User: What is the target, and where does the binder sit?

Reply: It is uridylate kinase from a Candidatus Woesearchaeota archaeon. The site combines a helical surface with several loops rich in glycine and proline. Every structure and binding outcome here is computed, not measured.

User: Here is the target sequence: MKIVFSLGGSVIVPGDIDSKFIKDFSNFIKRIAKKYKISIVCGGGSTARKYIASVPQLDDISKHEIAIKATHLNAMLIAKLVKGKFSEEAPEKIAKGINKELIVSGGYKPGWTTDVDATIIAKEAKADLLINVTNVNYVYDSDPKINKGAKKIERIKWDEFLKLPAMQPGPGAHFVFDLEAAKICQKAKIKVVVVGKDIKNIENLIECKKFEGTLIE

And the starting design, a three-helix minibinder: MSEAEEEFEREIASLGLLRQRAKFRGDLEEADRVFARARELARDLRPGRVPSEEEISRMLDQLYYEQI

Computed backbone of the complex, before any changes:
């Protein structure tokens, strides 16, 4: 089974580095990498935000290039902990290596979120599953922090996911998974699961046991 | 940060992503429409202390890069 993980920057560096999570996740990856083919993509989180906050005067391409380096710093950290290889190559090239080695990467080019990078890897590798690890346990139909009537979703088809109020721009939007990545997944029929940071829950998902999260197919 | 500022950030979090994505596509008209909507929300949610255009632009940038 081929698995791509998209680690949101908010789970790695929600403010400070979440050392407990990255240690527990890394130990889990080392264990399952013996049985599964794995690729990991890391977001920037507060690392990227802090750097960009200091340089409001830079142009958008320069800012995003700096943010990409912040994702690479996080990816290098995870690569060392899982005893994998860090790569900054194009996601299509990273995908070709999935059967040979555990590759950990970040952002590739300005204008992309790391969910897009992870999606391209999953598509080109023909991954069985893309796991989006975030700071929430479910996709909701609208942002539950803003709308108390928001409903959690356990299973949804791509065409219905893209029509959710949460996926529409404006108030109540809650882009737990990148909109452009979602469109690619719909067209390529990629299975995505959105989960929180609970390692046992992620293990249950991979073992086809009952889990907390949202399946999008 | 005040409760009003926190509410404003929650309401505009998606606009940061949409604005920057439009800019990277070269769709400056869409980026300007998204920014105008953020200013509209600021007036509606923060009438006693409307953030400047520069403050709104920085908030949208920070929210975008936090989501990368």
């Amino acid at each position: 089974m081929k698995i791509v993980f998209s680690l949101g920057g908010s789970v790695i560096v929600p403010g400070d580095i979440d050392s407990k999570f990255i240690k527990d996740f890394s130990n889990f990856i080392k264990r399952i990498a013996k049985k599964y083919k794995i690729s990991i993509v890391c977001g920037g989180g507060s690392t990227a935000r802090k750097y960009i906050a200091s340089v409001p005067q830079l142009d958008d391409i320069s800012k995003h290039e700096i943010a990409i380096k912040a994702t690479h710093l996080n990816a290098m950290l995870i690569a060392k902990l899982v005893k994998g290889k860090f790569s900054e190559e194009a996601p299509e090239k990273i995908a070709k290596g999935i059967n040979k080695e555990l590759i950990v990467s970040g952002g590739y080019k300005p204008g992309w979120t790391t969910d897009v990078d992870a999606t391209i890897i999953a598509k080109e590798a023909k991954a069985d599953l893309l796991i989006n690890v975030t700071n929430v346990n479910y996709v909701y139909d609208s942002d539950p922090k803003i709308n108390k009537g928001a409903k959690k979703i356990e299973r949804i088809k791509w065409d219905e996911f893209l029509k959710l109020p949460a996926m529409q721009p404006g108030p109540g939007a809650h882009f737990v998974f990148d909109l452009e990545a979602a469109k690619i997944c719909q067209k390529a029929k990629i299975k995505v699961v959105v989960v929180g940071k609970d390692i046992k829950n992620i293990e249950n998902l991979i073992e086809c046991k009952k889990f907390e999260g949202t399946l999008i197919e | 940060m005040s409760e009003a500022e926190e509410e404003f950030e929650r309401e505009i979090a998606s606009l940061g992503l949409l604005r920057q994505r439009a800019k990277f596509r070269g769709d400056l008209e869409e980026a300007d429409r998204v920014f105008a909507r953020a200013r509209e929300l600021a007036r509606d949610l923060r009438p006693g202390r409307v953030p400047s255009e520069e403050e709104i632009s920085r908030m949208l940038d920070q929210l975008y890069y936090e989501q990368i």

Trial 1 makes Arg37Phe, Gln62Met, Tyr65Leu and Glu66Val in the binder. Arg37 grazes target Pro171, Gln62 and Glu66 bond to target Arg49, and Tyr65 lies against target Ile52, Lys63, His64 and Ala67. Does the variant hold on as well as before?

Reply: No, it is predicted to hold less well, so the parent sequence, the best design so far, stays. Leu65 keeps those neighbours, but Met62 and Val66 merely touch target Arg49. Losing its polar partners may be the cost.

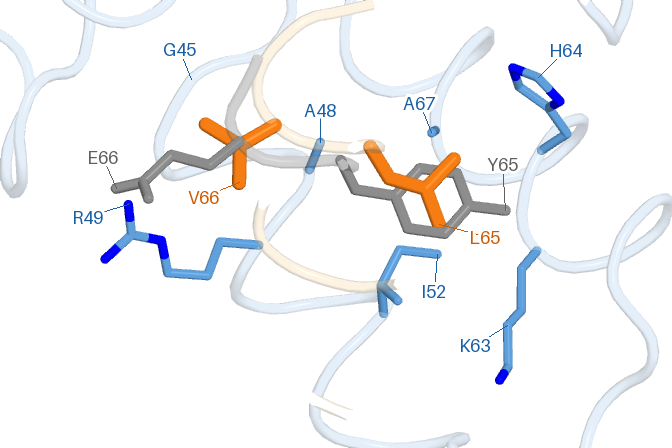
Tyr65Leu and Glu66Val near target Arg49, Ile52 and His64, with old side chains gray, new ones orange and target residues blue. In every panel, a dashed line is a polar contact in that particular model; the text follows the consensus of the predictions, so the two can differ.

User: Trial 2 makes Glu11Met, Arg21Tyr, Asp61Glu and Tyr65Arg. Glu11 touches target Ile146, while Arg21 and Asp61 form salt bridges with target Asp178 and Lys63. Is this an improvement?

Reply: No, it is a large predicted step backward, with no reliable placement on the target. Possibly Tyr21 forfeits an important salt bridge, or Arg65 is repelled by target Lys63.

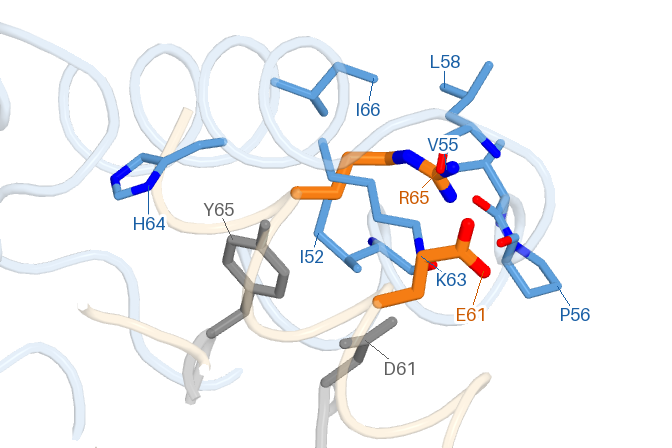
Tyr65Arg and Asp61Glu, laid onto the parent's pose, near target Ile52, Lys63 and His64.

User: Trial 3 makes Arg37Asp and Tyr65Phe, removing the hydroxyl that bonds to the backbone of target Asp60. How does recognition change?

Reply: Predicted recognition improves greatly, and this becomes the parent sequence. Asp37 rests on target Pro171, and Phe65 keeps the tyrosine's packing. That largely nonpolar patch may prefer a plain aromatic ring, though either substitution could be responsible.

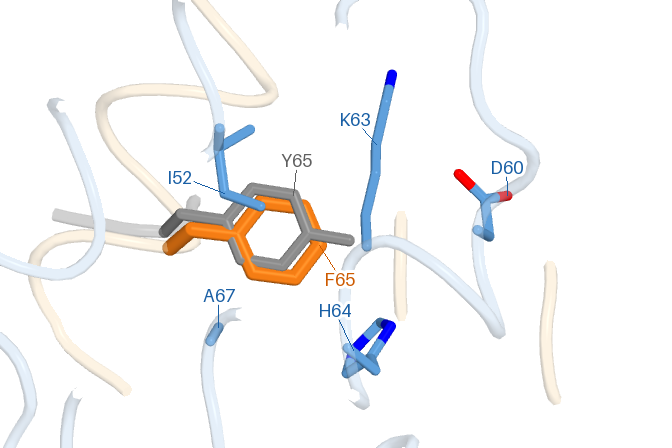
Tyr65Phe among target Ile52, Asp60, Lys63, His64 and Ala67.

User: Trial 4 makes Arg10Asp and Leu17Gln. Arg10 bonds to target Asp143 and His174, and Leu17 leans on target Phe175 and Asp178. Does it hold on as well?

Reply: Yes, and even better in the prediction, so both carry forward. Asp10 pairs with target Lys145 and still bonds to His174. Gln17 keeps its packing and adds a hydrogen bond to the backbone of target Leu179. Either new polar match could help.

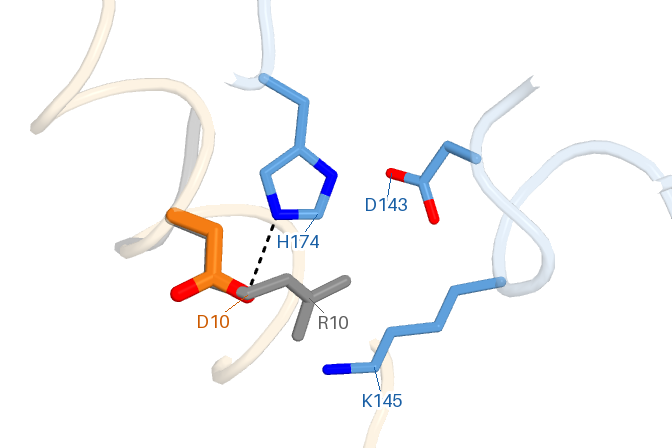
Arg10Asp beside target Asp143, Lys145 and His174.

User: Trial 5 makes Glu11Asn and Ile68His. Glu11 skims target Gly172 and Ala173, while Ile68 touches target Ala67 and Thr113 and bonds to Thr114. Does this beat the parent sequence?

Reply: No, it is predicted to be on par, and neither is kept. Asn11 gains a hydrogen bond to the backbone of target Ala173, while His68 loses touch with Ala67. The effects may cancel.

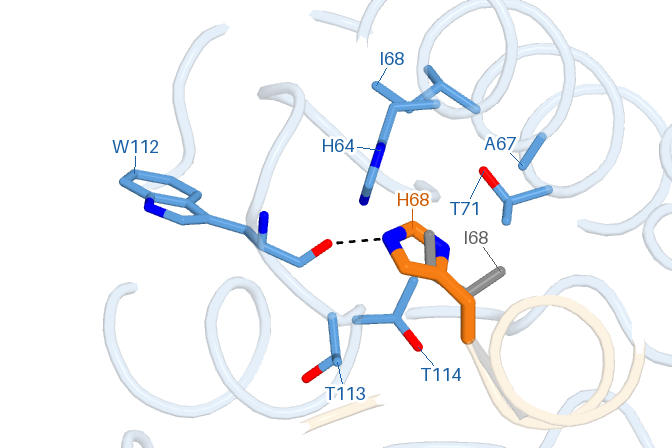
Ile68His near target Ala67, Thr113 and Thr114.

User: Trial 6 makes Asp10Ile, Ser14Ile, Gln62Met and Tyr64Asn. Asp10 pairs with target Lys145, Ser14 bonds to the backbone of target Phe175, Gln62 touches target Arg49, and Tyr64 bonds to target His64. What happens to recognition?

Reply: It suffers badly in the prediction, and no convincing complex emerges. Isoleucine side chains cannot form salt bridges or hydrogen bonds, and asparagine lacks tyrosine's reach, so several anchors probably go at once.

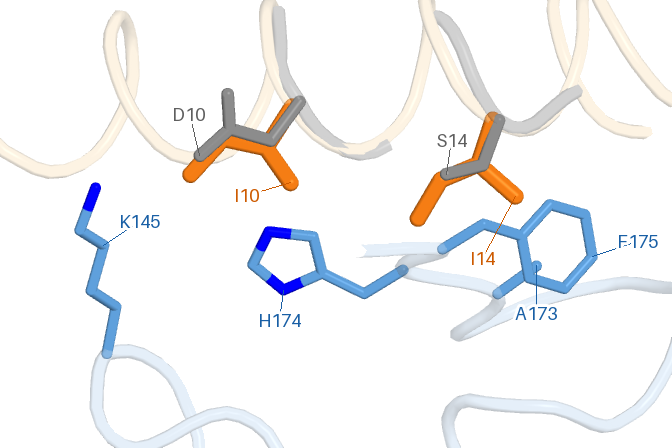
Ser14Ile and Asp10Ile, laid onto the parent's pose, near target Lys145, His174 and Phe175.

User: Trial 7 makes Ser14His and Arg21His. Ser14 nestles against target Ala173 and Phe175, and Arg21 bonds to target Asp178 and the Gly111 backbone. Does the grip survive?

Reply: The predicted grip is much weaker. His14 retains the serine's hydrogen bond, but His21 offers only a hydrogen bond to target Asp178 and misses Gly111. Being shorter and mostly neutral, histidine probably stands in poorly for arginine; its bulk at position 14 may also matter.

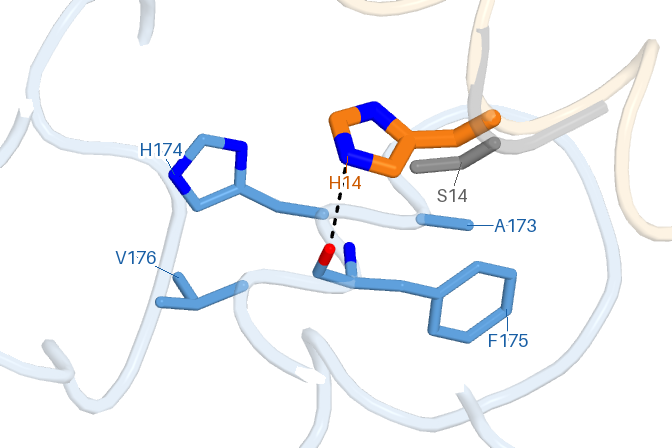
Ser14His against target Ala173, His174 and Phe175.

User: Trial 8 makes Asp10Tyr, Ser14Trp, Gln17Arg and Asp61Trp. Both aspartates pair with target lysines, and Ser14 and Gln17 bond to the target's backbone. Is it an improvement?

Reply: No, the prediction is far worse and leaves the binder's position uncertain. Both salt bridges are forfeited, and tryptophan may crowd the loop where serine fits.

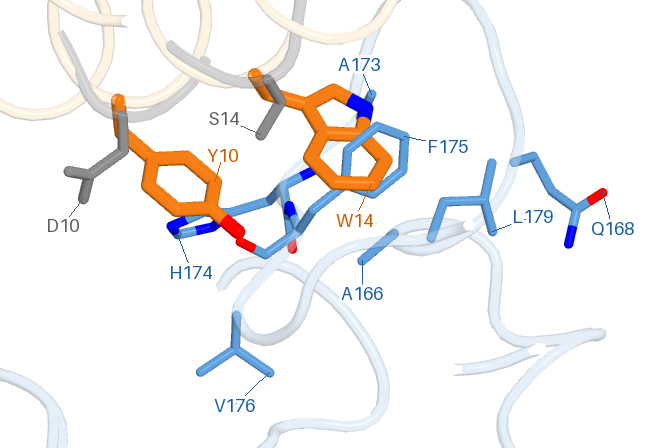
Asp10Tyr and Ser14Trp, laid onto the parent's pose, near target Ala173, His174 and Phe175.

User: Trial 9 makes Glu9Leu, Gln20Met, Arg21Lys and Asp61Leu. Glu9 has no lasting partner, Gln20 bonds to target Asp60, and Arg21 and Asp61 pair with target Asp178 and Lys63. How is recognition affected?

Reply: Predicted recognition drops sharply. Lys21 keeps the arginine's bonds and adds a salt bridge to target Glu180, while Met20 and Leu61 trade polar bonds for simple packing. Leaving target Lys63 without its acidic partner may hurt, but the contacts single out no cause.

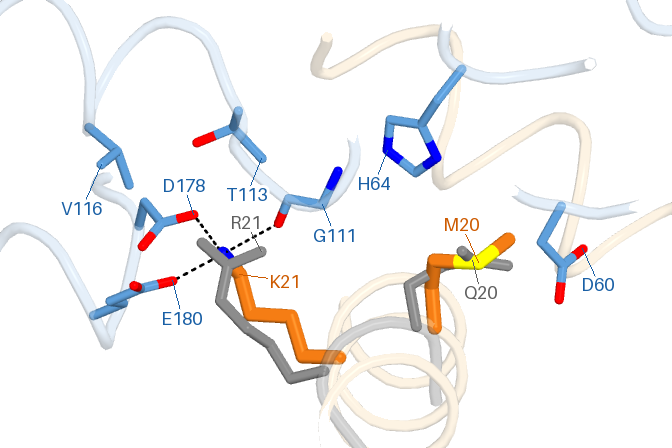
Arg21Lys and Gln20Met near target Asp60, His64, Asp178 and Glu180.

User: Trial 10 makes Glu11Arg and Lys23Arg. Glu11 only brushes target Gly172 and Ala173, and Lys23 pairs with target Asp60. Does it hold on as well?

Reply: Yes, and better by prediction, making it the new parent sequence. Arg23 preserves the salt bridge, and Arg11 settles on target Gly172. A positive charge may suit the nearby target Asp143, although the two substitutions are not tested separately.

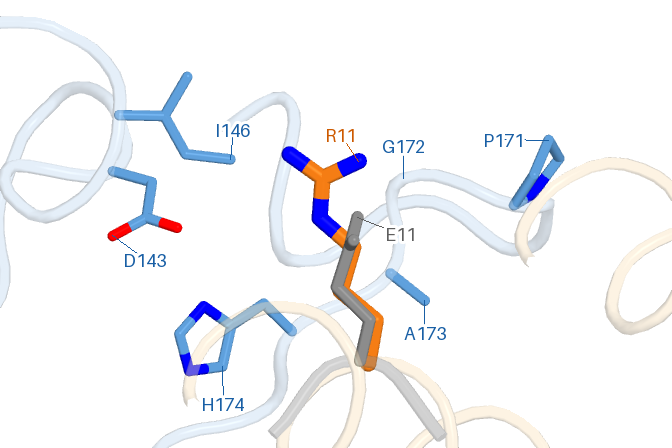
Glu11Arg near target Asp143, Gly172 and His174.

User: Trial 11 makes Leu41Phe and Glu66Trp. Leu41 just reaches target Pro171, while Glu66 pairs with target Arg49 and bonds backbone to backbone with Gly45. Is this a step forward?

Reply: No, it is a large step backward in the prediction. Phe41 finds no stable partner. Trp66 reaches target Ser10, Pro14 and Ser46 but loses both of the glutamate's bonds, suggesting that extra surface cannot replace them.

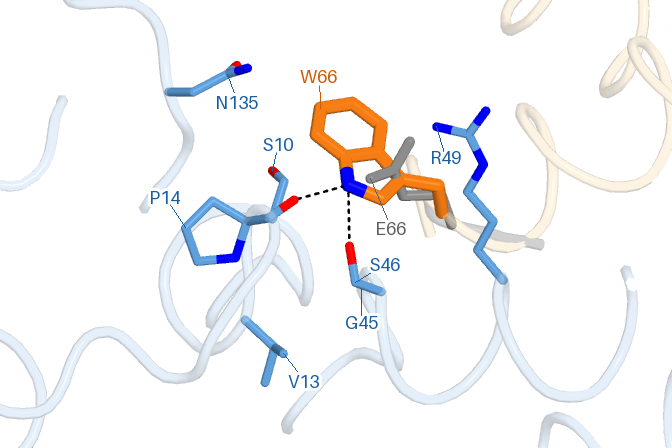
Glu66Trp among target Ser10, Pro14, Gly45, Ser46 and Arg49.

User: Trial 12 makes Phe8Tyr and Glu40Ile. Phe8 has no regular contact, and Glu40 grazes target Pro171. What is the effect on recognition?

Reply: Predicted recognition looks essentially the same, so the parent sequence stands. Tyr8 stays clear of the target and Ile40 rests on Pro171, probably too peripheral a contact to matter.

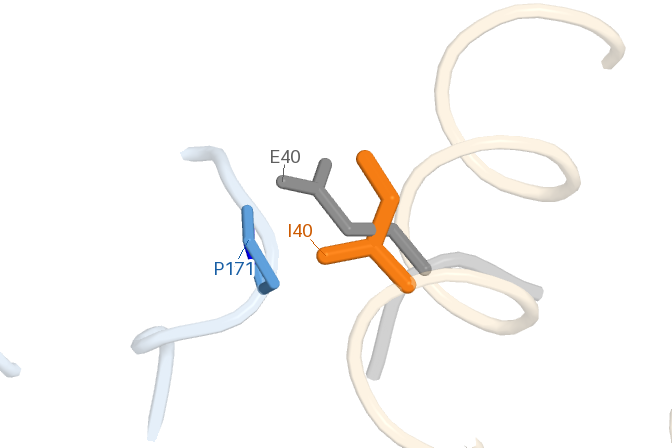
Glu40Ile beside target Pro171.

User: Trial 13 makes Glu3Asp and Ser14Ile. Glu3 touches target Lys145, and Ser14 bonds to the backbone of target Phe175. Does it hold on as well as before?

Reply: No, the modelled hold is weaker. The shorter Asp3 loses contact, and Ile14 keeps the packing without the hydrogen bond. Together with the other trials at position 14, this suggests that the loop prefers a small polar side chain.

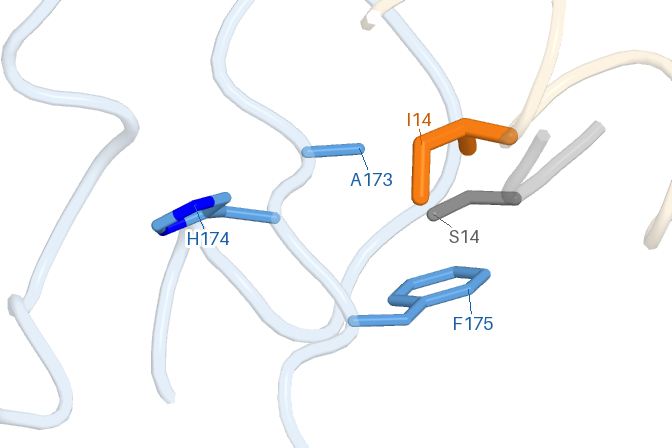
Ser14Ile against target Ala173, His174 and Phe175.

User: Trial 14 makes Phe8Tyr, Gln20Met, Phe24Leu and Ile68Val. Phe8 lies off the interface, Gln20 bonds to target Asp60, Phe24 covers target Ile61, His64, Pro110 and Gly111, and Ile68 touches target Ala67. Does this improve on the parent sequence?

Reply: Yes, it is a predicted improvement, and all four carry forward. Met20 lies against target Asp60 and His64, Leu24 retains His64 and Pro110, and Val68 adds a backbone hydrogen bond to target Gly44. Binder Tyr64 also gains one to target Gly111. Smaller side chains at 24 and 68 may let the binder seat more closely.

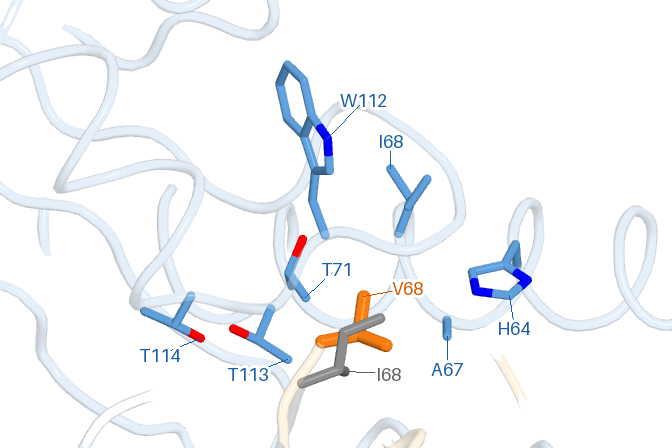
Ile68Val near target Ala67, Thr113 and Thr114.

User: Trial 15 makes Glu6Leu and Asp10Glu, where both old residues pair with target Lys145. How does recognition fare?

Reply: It is essentially unchanged in the prediction, and neither is kept. Leu6 gives up its salt bridge, but Glu10 maintains one and bonds to target His174. One acidic partner may be enough for that lysine.

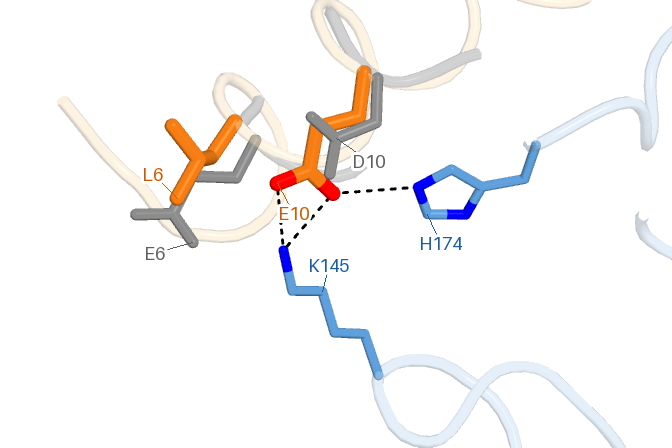
Asp10Glu and Glu6Leu near target Lys145 and His174.

User: Trial 16 makes Arg11Gln, Arg58Lys, Tyr64Ser and Gln67Ile. Arg11 now pairs with target Asp143, Arg58 touches target Pro56, Tyr64 bonds to target His64 and Gly111, and Gln67 bonds to target Thr114. Does the hold persist?

Reply: The computed hold is far weaker. Gln11 touches target His174 but has no salt bridge, Lys58 and Ser64 lose their partners, and Ile67 hardly reaches the target. The losses probably add up.

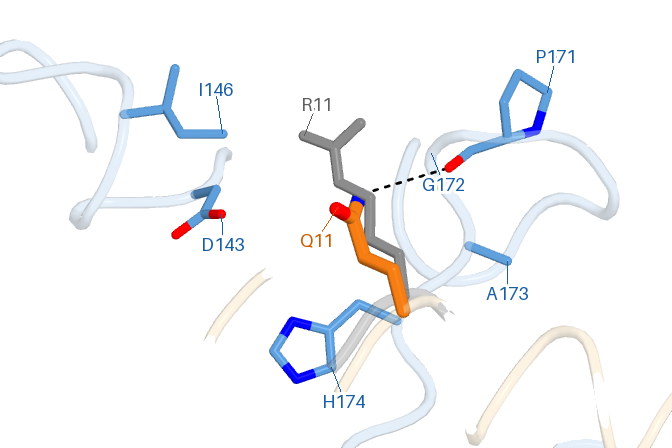
Arg11Gln near target Asp143, Gly172 and His174.

User: Trial 17 makes Met20Arg and Leu24Met. Met20 rests on target Asp60 and His64, and Leu24 on target His64 and Pro110. Is it an improvement?

Reply: No, it is predicted to be much worse. Arg20 gains a salt bridge to target Asp60 but comes close to the positive Lys63, and Met24 shifts from target His64 to Ile61. Repulsion and lost packing may outweigh the new bond.

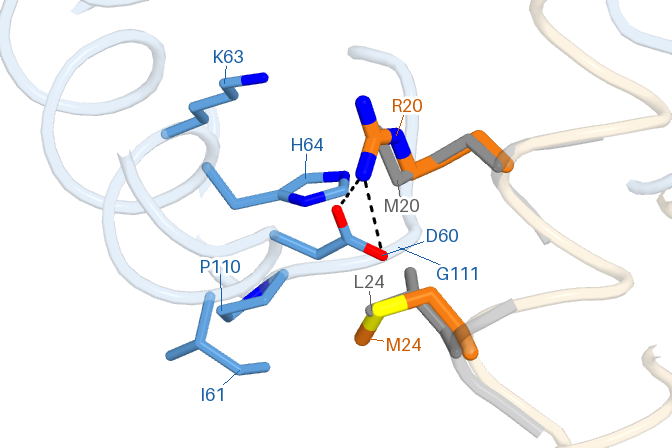
Leu24Met and Met20Arg near target Asp60, Ile61, Lys63 and His64.

User: Which design is best overall?

Reply: The one from trial 14, with a confidently modelled interface and far better predicted binding than the start. It carries Phe8Tyr, Arg10Asp, Glu11Arg, Leu17Gln, Gln20Met, Lys23Arg, Phe24Leu, Arg37Asp, Tyr65Phe and Ile68Val.

Its sequence is: MSEAEEEYEDRIASLGQLRMRARLRGDLEEADRVFADARELARDLRPGRVPSEEEISRMLDQLYFEQV

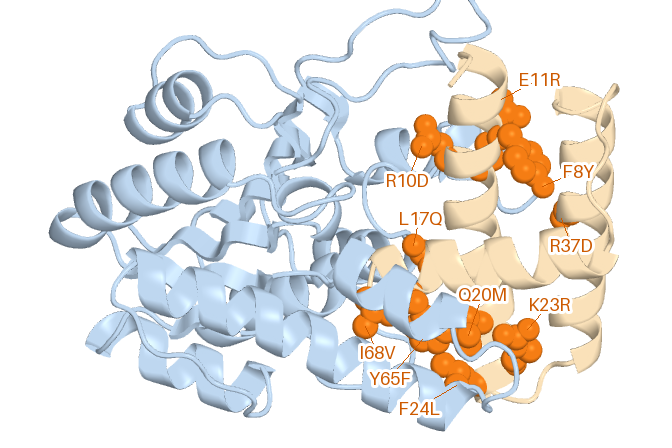
The final complex, with the target pale blue, the binder pale orange and side chains that differ from the start as orange spheres.

User: What does this target want from a binder?

Reply: On the binder's first helix, the predictions favor an acid at 10 for target Lys145, a small polar serine at 14 for the Phe175 backbone, and glutamine at 17 against Phe175. They favor arginines at 11, 21 and 23 for target Asp143, Asp178 and Asp60, and uncharged side chains at 20 and 24 against target His64.

Toward the binder's other end, they favor phenylalanine at 65 beside target Ile52 and Ala67, tyrosine at 64 for target His64, and acids at 61 and 66 for target Lys63 and Arg49. Binder residues 66 to 68 supply backbone hydrogen bonds, with a compact valine at the tip.

The predictions argue against enlarging Ser14, replacing Arg21, putting positive charge near target Lys63, or trading the salt bridges at 10, 61 and 66 for hydrophobic bulk. Every trial combines substitutions, so each preference for a single position remains an inference.